Q: The target is a putative zinc ribbon domain-containing protein from Flavobacterium.

Target sequence: MENKILCQSCGMPLDTEAVKGTEKNGLKNNEYCKYCYENGAFKDSNMNLDEMRNNVKNQMKKLELHENAIQKAVNILPMLKRWKS

Starting nanobody, numbered sequentially along the chain: EVQLVESGGGVVQPGGSLRLSCAASGFTYYIPGDYWYRQAAGIERELIAAITSAGRTNYVDSVKGRFTISRDNSENTMYLQMNSLRAEDTGLYYCARLSVSIAPIGGEPEERRSWGQGTLVTVSS

Here is the predicted structure of the unmutated complex.
Amino acid sequence: MENKILCQSCGMPLDTEAVKGTEKNGLKNNEYCKYCYENGAFKDSNMNLDEMRNNVKNQMKKLELHENAIQKAVNILPMLKRWKS
Amino acid sequence: EVQLVESGGGVVQPGGSLRLSCAASGFTYYIPGDYWYRQAAGIERELIAAITSAGRTNYVDSVKGRFTISRDNSENTMYLQMNSLRAEDTGLYYCARLSVSIAPIGGEPEERRSWGQGTLVTVSS
């Protein structure tokens, strides 16, 4: 499996165990990152998709990432498990 | 893990040119920047060139106008074109890659800097 796994909430790559979120029993979650999901729950369960779009976009802009990478990251969010209707 | 491998070093006369390559592999977070450093004997490693994800470049004064950092379209390989080489350019040349996470709900993003093992450039007559 050569493909990278993405956080199904914010789209961030999950490339190490340390970045993965946790279930209530402390086991690592393979679908969500630690910034979105901890102790079996989303850290901000009231956040909507538009708020996530803005937050991802703003953080990527602060890092001076290329506009194409930013747009790609924002555009995949509706397809992620957390946001997919 | 990101792995970096430099190549293209060698022996060249003053005034000559070399092109260094840096092949990157492995998975990482986001890549805001790639860098070339050099280390002469008895001196700390110094940053000489940087390129951002958006393609903006920066150089130290001692190489400005002579060295050019670039990257291929896939961002898997970056280069340092070195022209008008001088004896003081002799040293071990390293590429480096900055990897960062984001934290869109809060928290502190993580940063990691990965290094190659270096390629030797010797400028002598």

A: All structures and changes in binding discussed here are computed, and none has been checked by measurement.

Q: The first candidate makes Ser53→Ala in the binder's CDR2 loop and Ser101→Gly in CDR3. Ser53 touches target Leu65 and hydrogen-bonds to the His66 backbone, while Ser101 touches target Met12 and hydrogen-bonds to Tyr35. What happens?

A: Predicted binding is reduced, so the starting design remains the current lead. No reliable pose emerges, though losing the serine hydroxyls may cost hydrogen bonds.

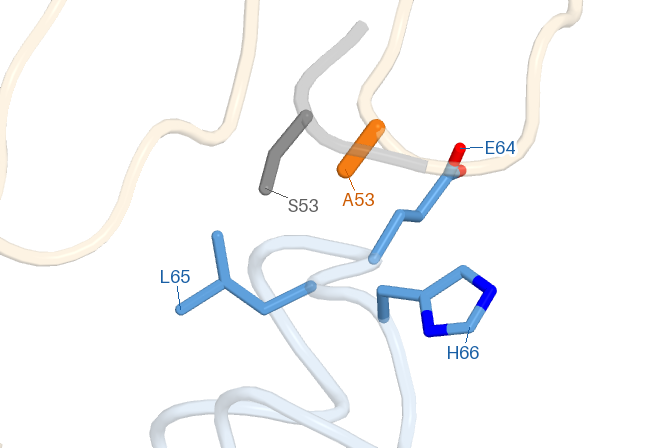
Ser53→Ala, with the old side chain gray, the new one orange, and target Glu64, Leu65 and His66 blue. Each close-up shows one of several predicted models, with close polar atoms joined by dashes; only those that persist from model to model count as bonds in the text.

Q: What about Ser101→Asp with Glu108→Arg? Both original residues hydrogen-bond to target Tyr35, Glu108 through its backbone.

A: The calculation disfavors the pair and leaves its placement uncertain. One possibility is that Asp101 sits uncomfortably near the target's negatively charged Asp15.

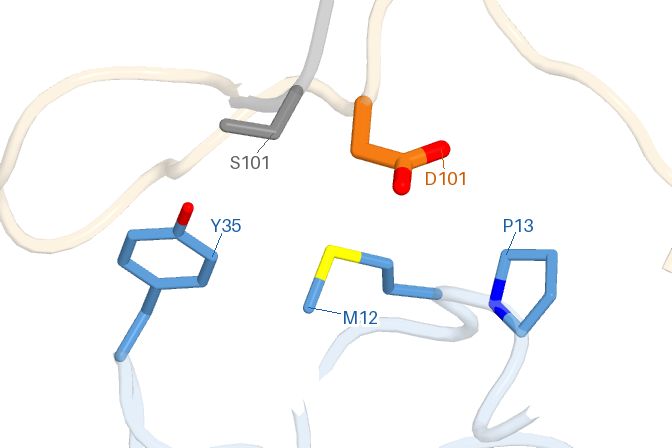
Ser101→Asp beside target Met12, Pro13 and Tyr35.

Q: In CDR3, Pro109 grazes target Tyr35 and Gln59, and Glu110 forms a salt bridge with target Lys34. How do Pro109→Val and Glu110→Ile fare?

A: They come out behind in the prediction, with no dependable pose. Isoleucine cannot keep the salt bridge, which may contribute.

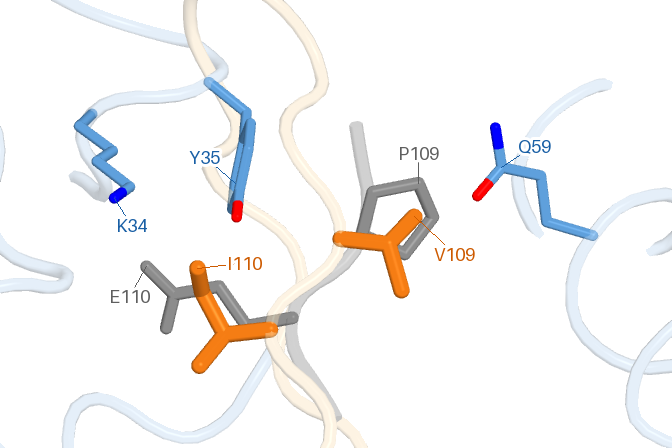
Glu110→Ile and Pro109→Val, laid onto the earlier pose, with target Lys34, Tyr35 and Gln59.

Q: Suppose CDR2 takes Ser53→Leu, Ala54→Leu and Arg56→Lys. Ser53 contacts target Leu65 and His66, Ala54 skims target Glu64 and His66, and Arg56 forms a salt bridge with that glutamate.

A: The modelled interaction gets weaker. The new contacts are unresolved, but leucines may be too bulky for a turn lying so close to the target.

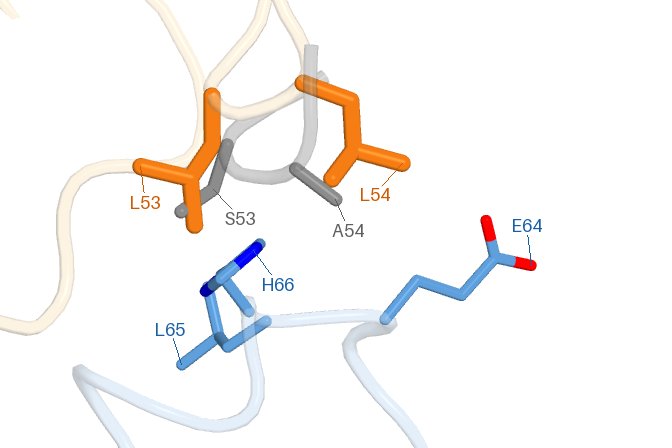
Ser53→Leu and Ala54→Leu near target Glu64, Leu65 and His66.

Q: Another candidate combines Pro32→Leu in CDR1, Ala54→Thr and Ile102→Thr. Pro32 brushes target Leu63 and Leu65, Ala54 makes only its light contacts, and Ile102 rests against target Met12, Val56 and Gln59. What is predicted?

A: Binding is predicted to drop, and the binder has no clear placement. A smaller, polar threonine probably suits the largely hydrophobic patch under position 102 poorly, although its effect is not isolated.

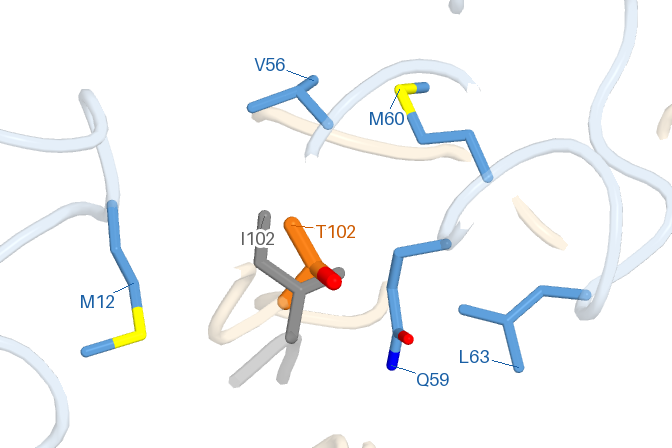
Ile102→Thr among target Met12, Val56, Gln59, Met60 and Leu63.

Q: And Phe27→Pro, Tyr30→Trp and Ile31→Phe in CDR1? Phe27 lies against target Lys4, Pro13 and Asp15. Tyr30 covers target Met12, Pro13, Met60 and Leu65, and Ile31 just reaches that leucine.

A: This set is disfavored by the calculation and yields no trustworthy pose. Removing an aromatic ring while enlarging nearby side chains could spoil the loop's fit.

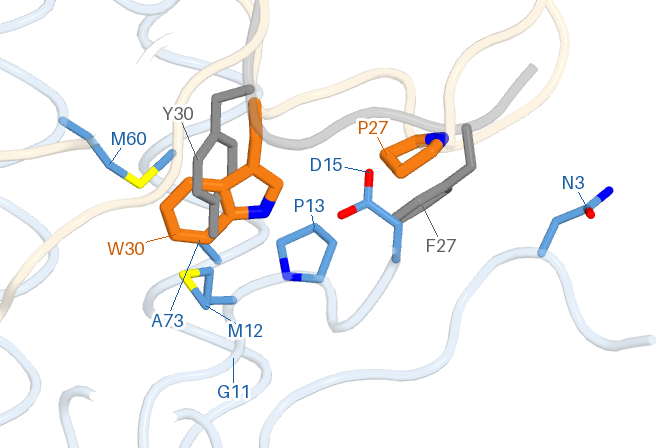
Tyr30→Trp and Phe27→Pro with target Met12, Pro13, Asp15 and Met60.

Q: Tyr29 leans on target Asp15 and Val19, and Glu110 pairs with target Lys34. What follows from Tyr29→Phe and Glu110→Thr?

A: Predicted binding is reduced, and the starting design is still the current lead. Without a settled pose, the missing hydroxyl and the missing charge are both possible causes.

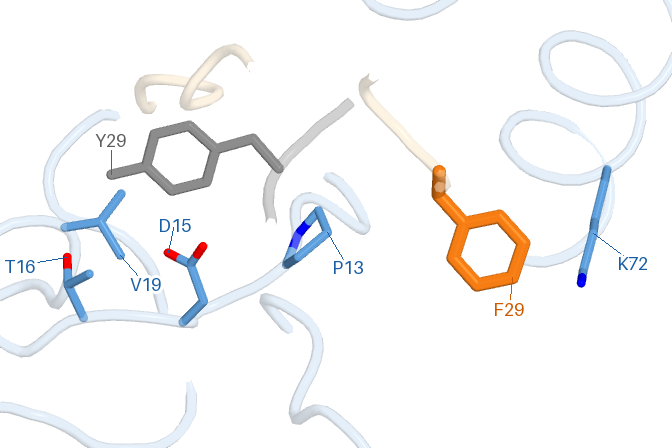
Tyr29→Phe, laid onto the earlier pose, near target Asp15, Thr16 and Val19.

Q: What about Pro32→Arg with Ser53→Gly? Pro32 has only glancing contact with target Leu63 and Leu65, while Ser53 meets target Leu65 and the His66 backbone.

A: The pair comes out ahead in the prediction, and this candidate becomes the current lead. Arg32 rests on target Leu63. Binder Gly53 and Ala54 form backbone-to-backbone hydrogen bonds with target Glu64, and binder Thr52 and Ala54 press against it. Glycine's small size and flexibility may let the backbones meet, while arginine's long hydrocarbon stem may suit the leucine.

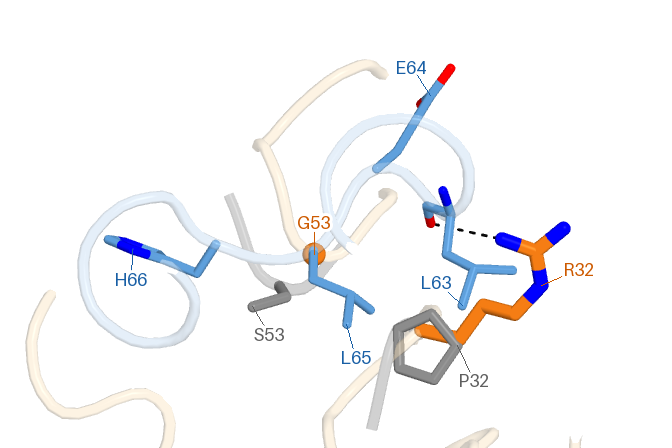
Ser53→Gly and Pro32→Arg along target Leu63, Glu64, Leu65 and His66.

Q: Tyr30 now contacts target Pro13, Met60 and Leu65, and Ala54 holds target Glu64. How do Tyr30→Leu and Ala54→Tyr do?

A: The modelled interaction gets much weaker, with no reliable pose. Leucine may cover less surface than the ring it replaces, and Tyr54 may crowd the CDR2 turn.

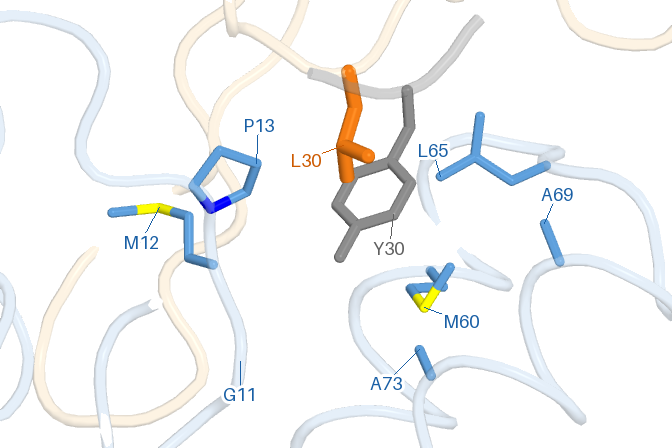
Tyr30→Leu with target Pro13, Met60, Leu65 and Ala69.

Q: Next are Thr52→Lys, Ala54→Ser and Ser101→Leu. Thr52 and Ala54 sit against target Glu64, and Ser101 against target Met12. What is the result?

A: The calculation disfavors them. Leu101 reaches target Met12 and Val19, and Ser54 keeps its backbone bond. However, Lys52 finds no steady partner, and Gly53 loses its bond to target Glu64. Loosening CDR2 plausibly outweighs the added hydrophobic contact.

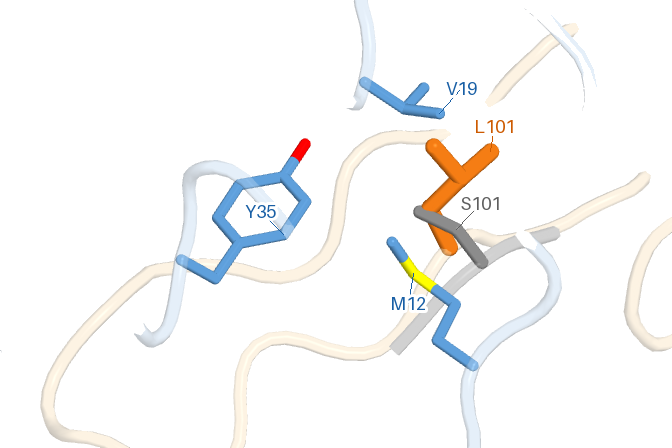
Ser101→Leu beside target Met12, Val19 and Tyr35.

Q: What of Arg32→Pro, Ile102→Leu and Ala103→Gly? Arg32 touches target Leu63, and Ile102 target Met12 and Val56. Ala103 meets target Tyr35 and makes a backbone hydrogen bond to target Gln59.

A: Predicted binding is greatly reduced. The pose is uncertain, but the arginine is gone, and altered branching next to a flexible glycine might unsettle CDR3.

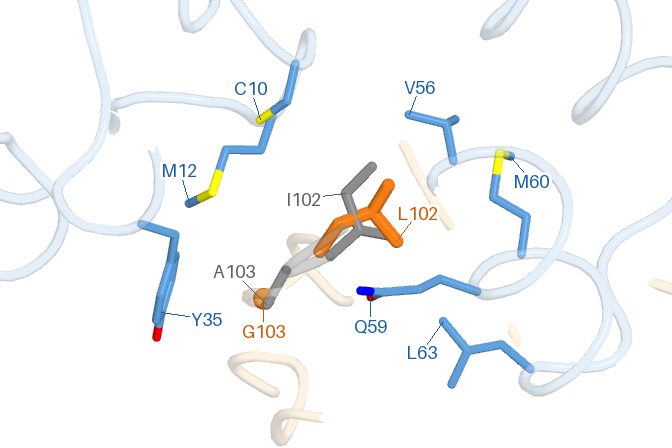
Ile102→Leu and Ala103→Gly with target Met12, Tyr35, Val56 and Gln59.

Q: Consider Ile31→Trp, Ile102→Ser and Pro104→Asn. Ile31 grazes target Leu65, and Ile102 covers target Met12 and Val56. Pro104 nestles among target Cys10, Met52, Asn55 and Val56, with a backbone hydrogen bond to that asparagine.

A: This candidate comes out far behind in the prediction and cannot be placed with confidence. The polar replacements at 102 and 104 probably give up hydrophobic packing, along with proline's rigidity.

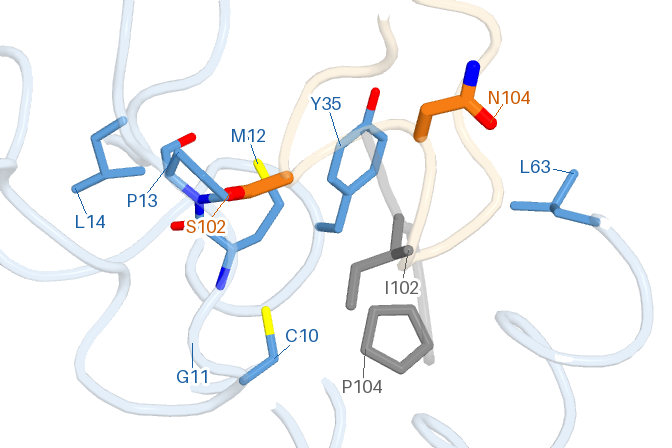
Pro104→Asn and Ile102→Ser, laid onto the earlier pose, near target Cys10, Met12 and Tyr35.

Q: And Arg32→Ala with Arg112→Pro? Arg32 lies on target Leu63, while Arg112 only skims target Asp15 and Thr16.

A: The calculation strongly disfavors the pair and gives no clear pose. Alanine may be too short to reach the leucine, or proline may distort the base of CDR3.

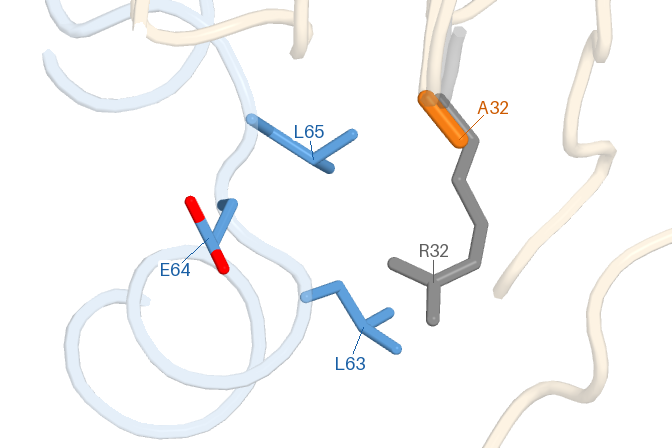
Arg32→Ala near target Leu63, Glu64 and Leu65.

Q: How about Ser101→Arg, Ala103→Asn and Glu111→Ala? Ser101 touches target Met12, Ala103 engages target Tyr35 and Gln59, and Glu111 has no consistent target contact.

A: Predicted binding is improved, and all three substitutions join the current lead. Arg101 stretches over target Met12, Val19 and Tyr35 and forms a salt bridge with target Asp15. Asn103 keeps alanine's contacts, and Ala111 stays unengaged. The new charge pair is the likeliest explanation, though it is not tested alone.

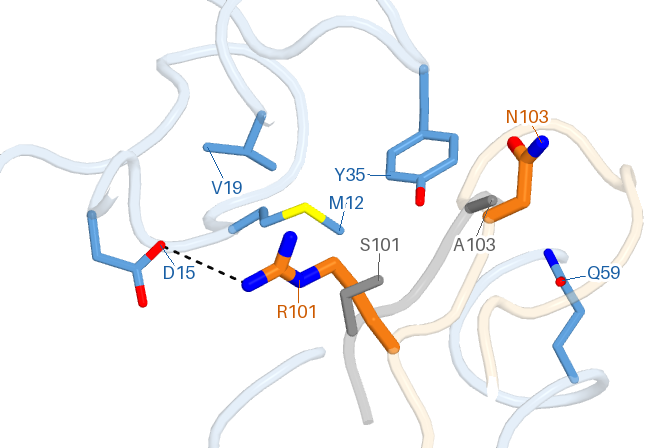
Ser101→Arg and Ala103→Asn with target Met12, Asp15, Val19, Tyr35 and Gln59.

Q: From there, what do Arg32→Phe, Arg101→Val and Gly106→Gln do? Arg32 rests on target Leu63, Arg101 has the contacts just described, and Gly106 brushes target Gln59.

A: The modelled interaction becomes far weaker, and no dependable pose remains. Valine cannot form the salt bridge to target Asp15, which may be part of the cost.

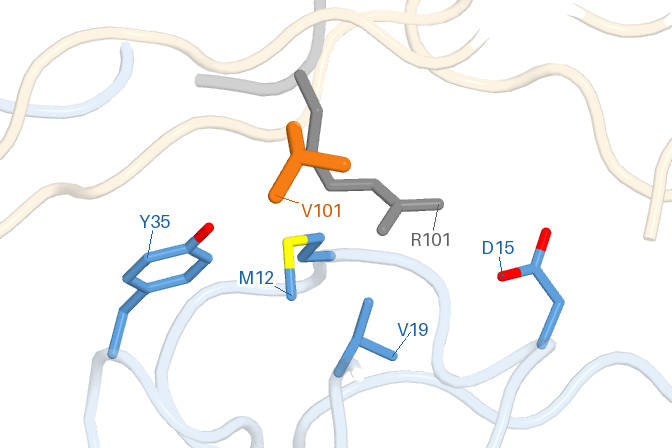
Arg101→Val beside target Met12, Asp15, Val19 and Tyr35.

Q: Take Tyr29→Phe, Arg32→Pro and Ile105→Val. In the current lead, Tyr29 lacks a steady partner, Arg32 touches target Leu63, and Ile105 touches target Lys43 and Met47.

A: They come out far behind in the prediction. Phe29 grazes target Asp15, Pro32 meets target Leu63 and Leu65, and Val105 meets target Asp44 and Met47. Packing is lost between binder Tyr30 and target Ala69, and between binder Ala54 and target Glu64, but these modest shifts do not readily explain so large a drop.

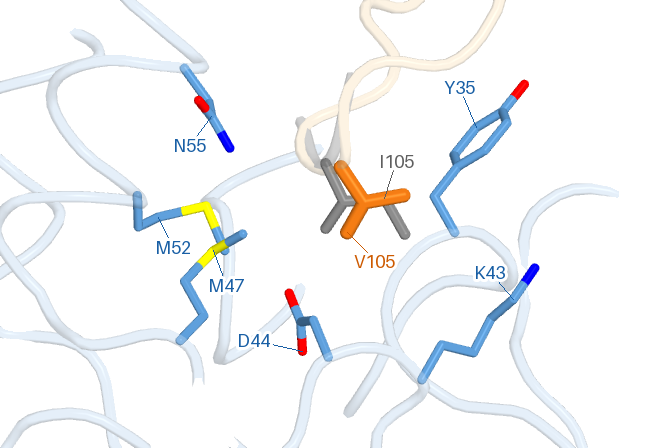
Ile105→Val with target Lys43, Asp44 and Met47.

Q: What about Arg101→Lys, Ile105→His and Pro109→Val? Arg101 pairs with target Asp15 and covers Met12, Val19 and Tyr35. Ile105 lies against target Lys43 and Met47, and Pro109 against target Leu63.

A: The calculation favors this candidate, making it the current lead. Lys101 keeps the salt bridge, touches target Met12 and Pro13, and hydrogen-bonds to that proline's backbone. His105 contacts target Tyr35, Asp44 and Met47, hydrogen-bonding to the aspartate, and Val109 covers target Met12 and Tyr35. Together these gains may outweigh the loss of binder Asn103's bond to target Gln59 and the approach of binder Glu110 to the like-charged target Asp15.

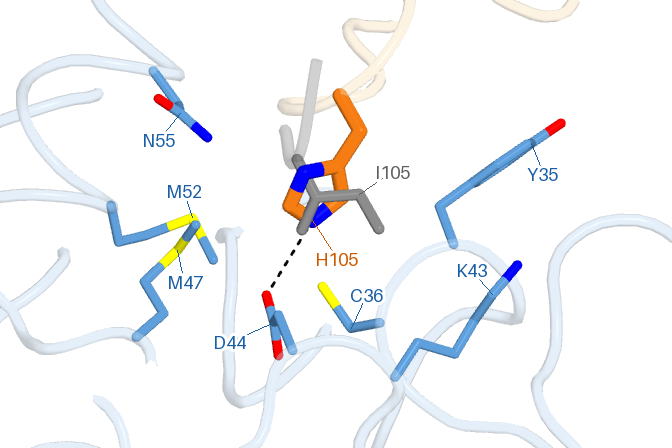
Ile105→His among target Tyr35, Lys43, Asp44 and Met47.

Q: Which design is best overall?

A: That last candidate, whose predicted binding is greatly improved over the start. It carries Pro32→Arg, Ser53→Gly, Ser101→Lys, Ala103→Asn, Ile105→His, Pro109→Val and Glu111→Ala.

Final sequence: EVQLVESGGGVVQPGGSLRLSCAASGFTYYIRGDYWYRQAAGIERELIAAITGAGRTNYVDSVKGRFTISRDNSENTMYLQMNSLRAEDTGLYYCARLSVKINPHGGEVEARRSWGQGTLVTVSS

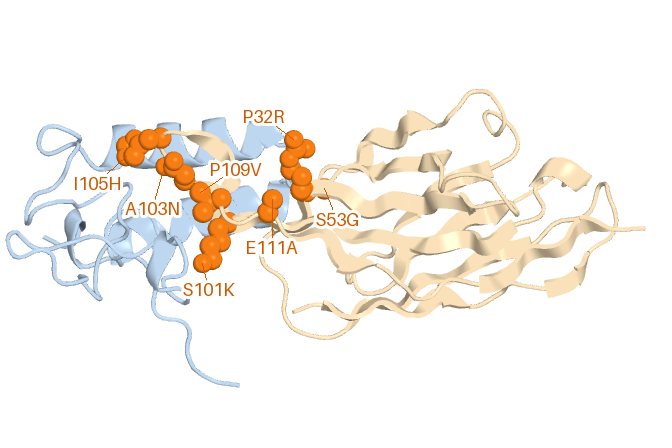
The final complex, with the target pale blue, the binder pale orange, and side chains that differ from the start as orange spheres.

Q: So what does this target want from a binder?

A: The substitutions all come in groups, so preferences at single positions are inferences. Val109, for example, appears in both a disfavored candidate and a favored one.

Along the target's Leu63 to Leu65 loop, the predictions favor arginine at binder position 32 and a compact CDR2. There, Gly53 and Ala54 bond to the backbone of target Glu64, while Thr52 rests against it and Arg56 pairs with its charge. In CDR1, they favor keeping Phe27 by target Lys4, Tyr29 by target Pro13 and Asp15, and Tyr30 on target Met60, Leu65 and Ala69.

In CDR3, they favor a long, positive side chain at 101 to cross target Met12 and reach Asp15. Hydrophobic contact comes from Ile102 on target Met60 and Leu65, Pro104 on target Cys10 and Met52, and Val109 on target Met12 and Tyr35. Position 105 appears to suit a side chain that can both pack and hydrogen-bond to target Asp44.

The predictions disfavor candidates that put bulk at binder positions 53 or 54, give up Arg32, replace Tyr30, make 102 or 104 polar, or place an acidic or purely hydrophobic side chain at 101.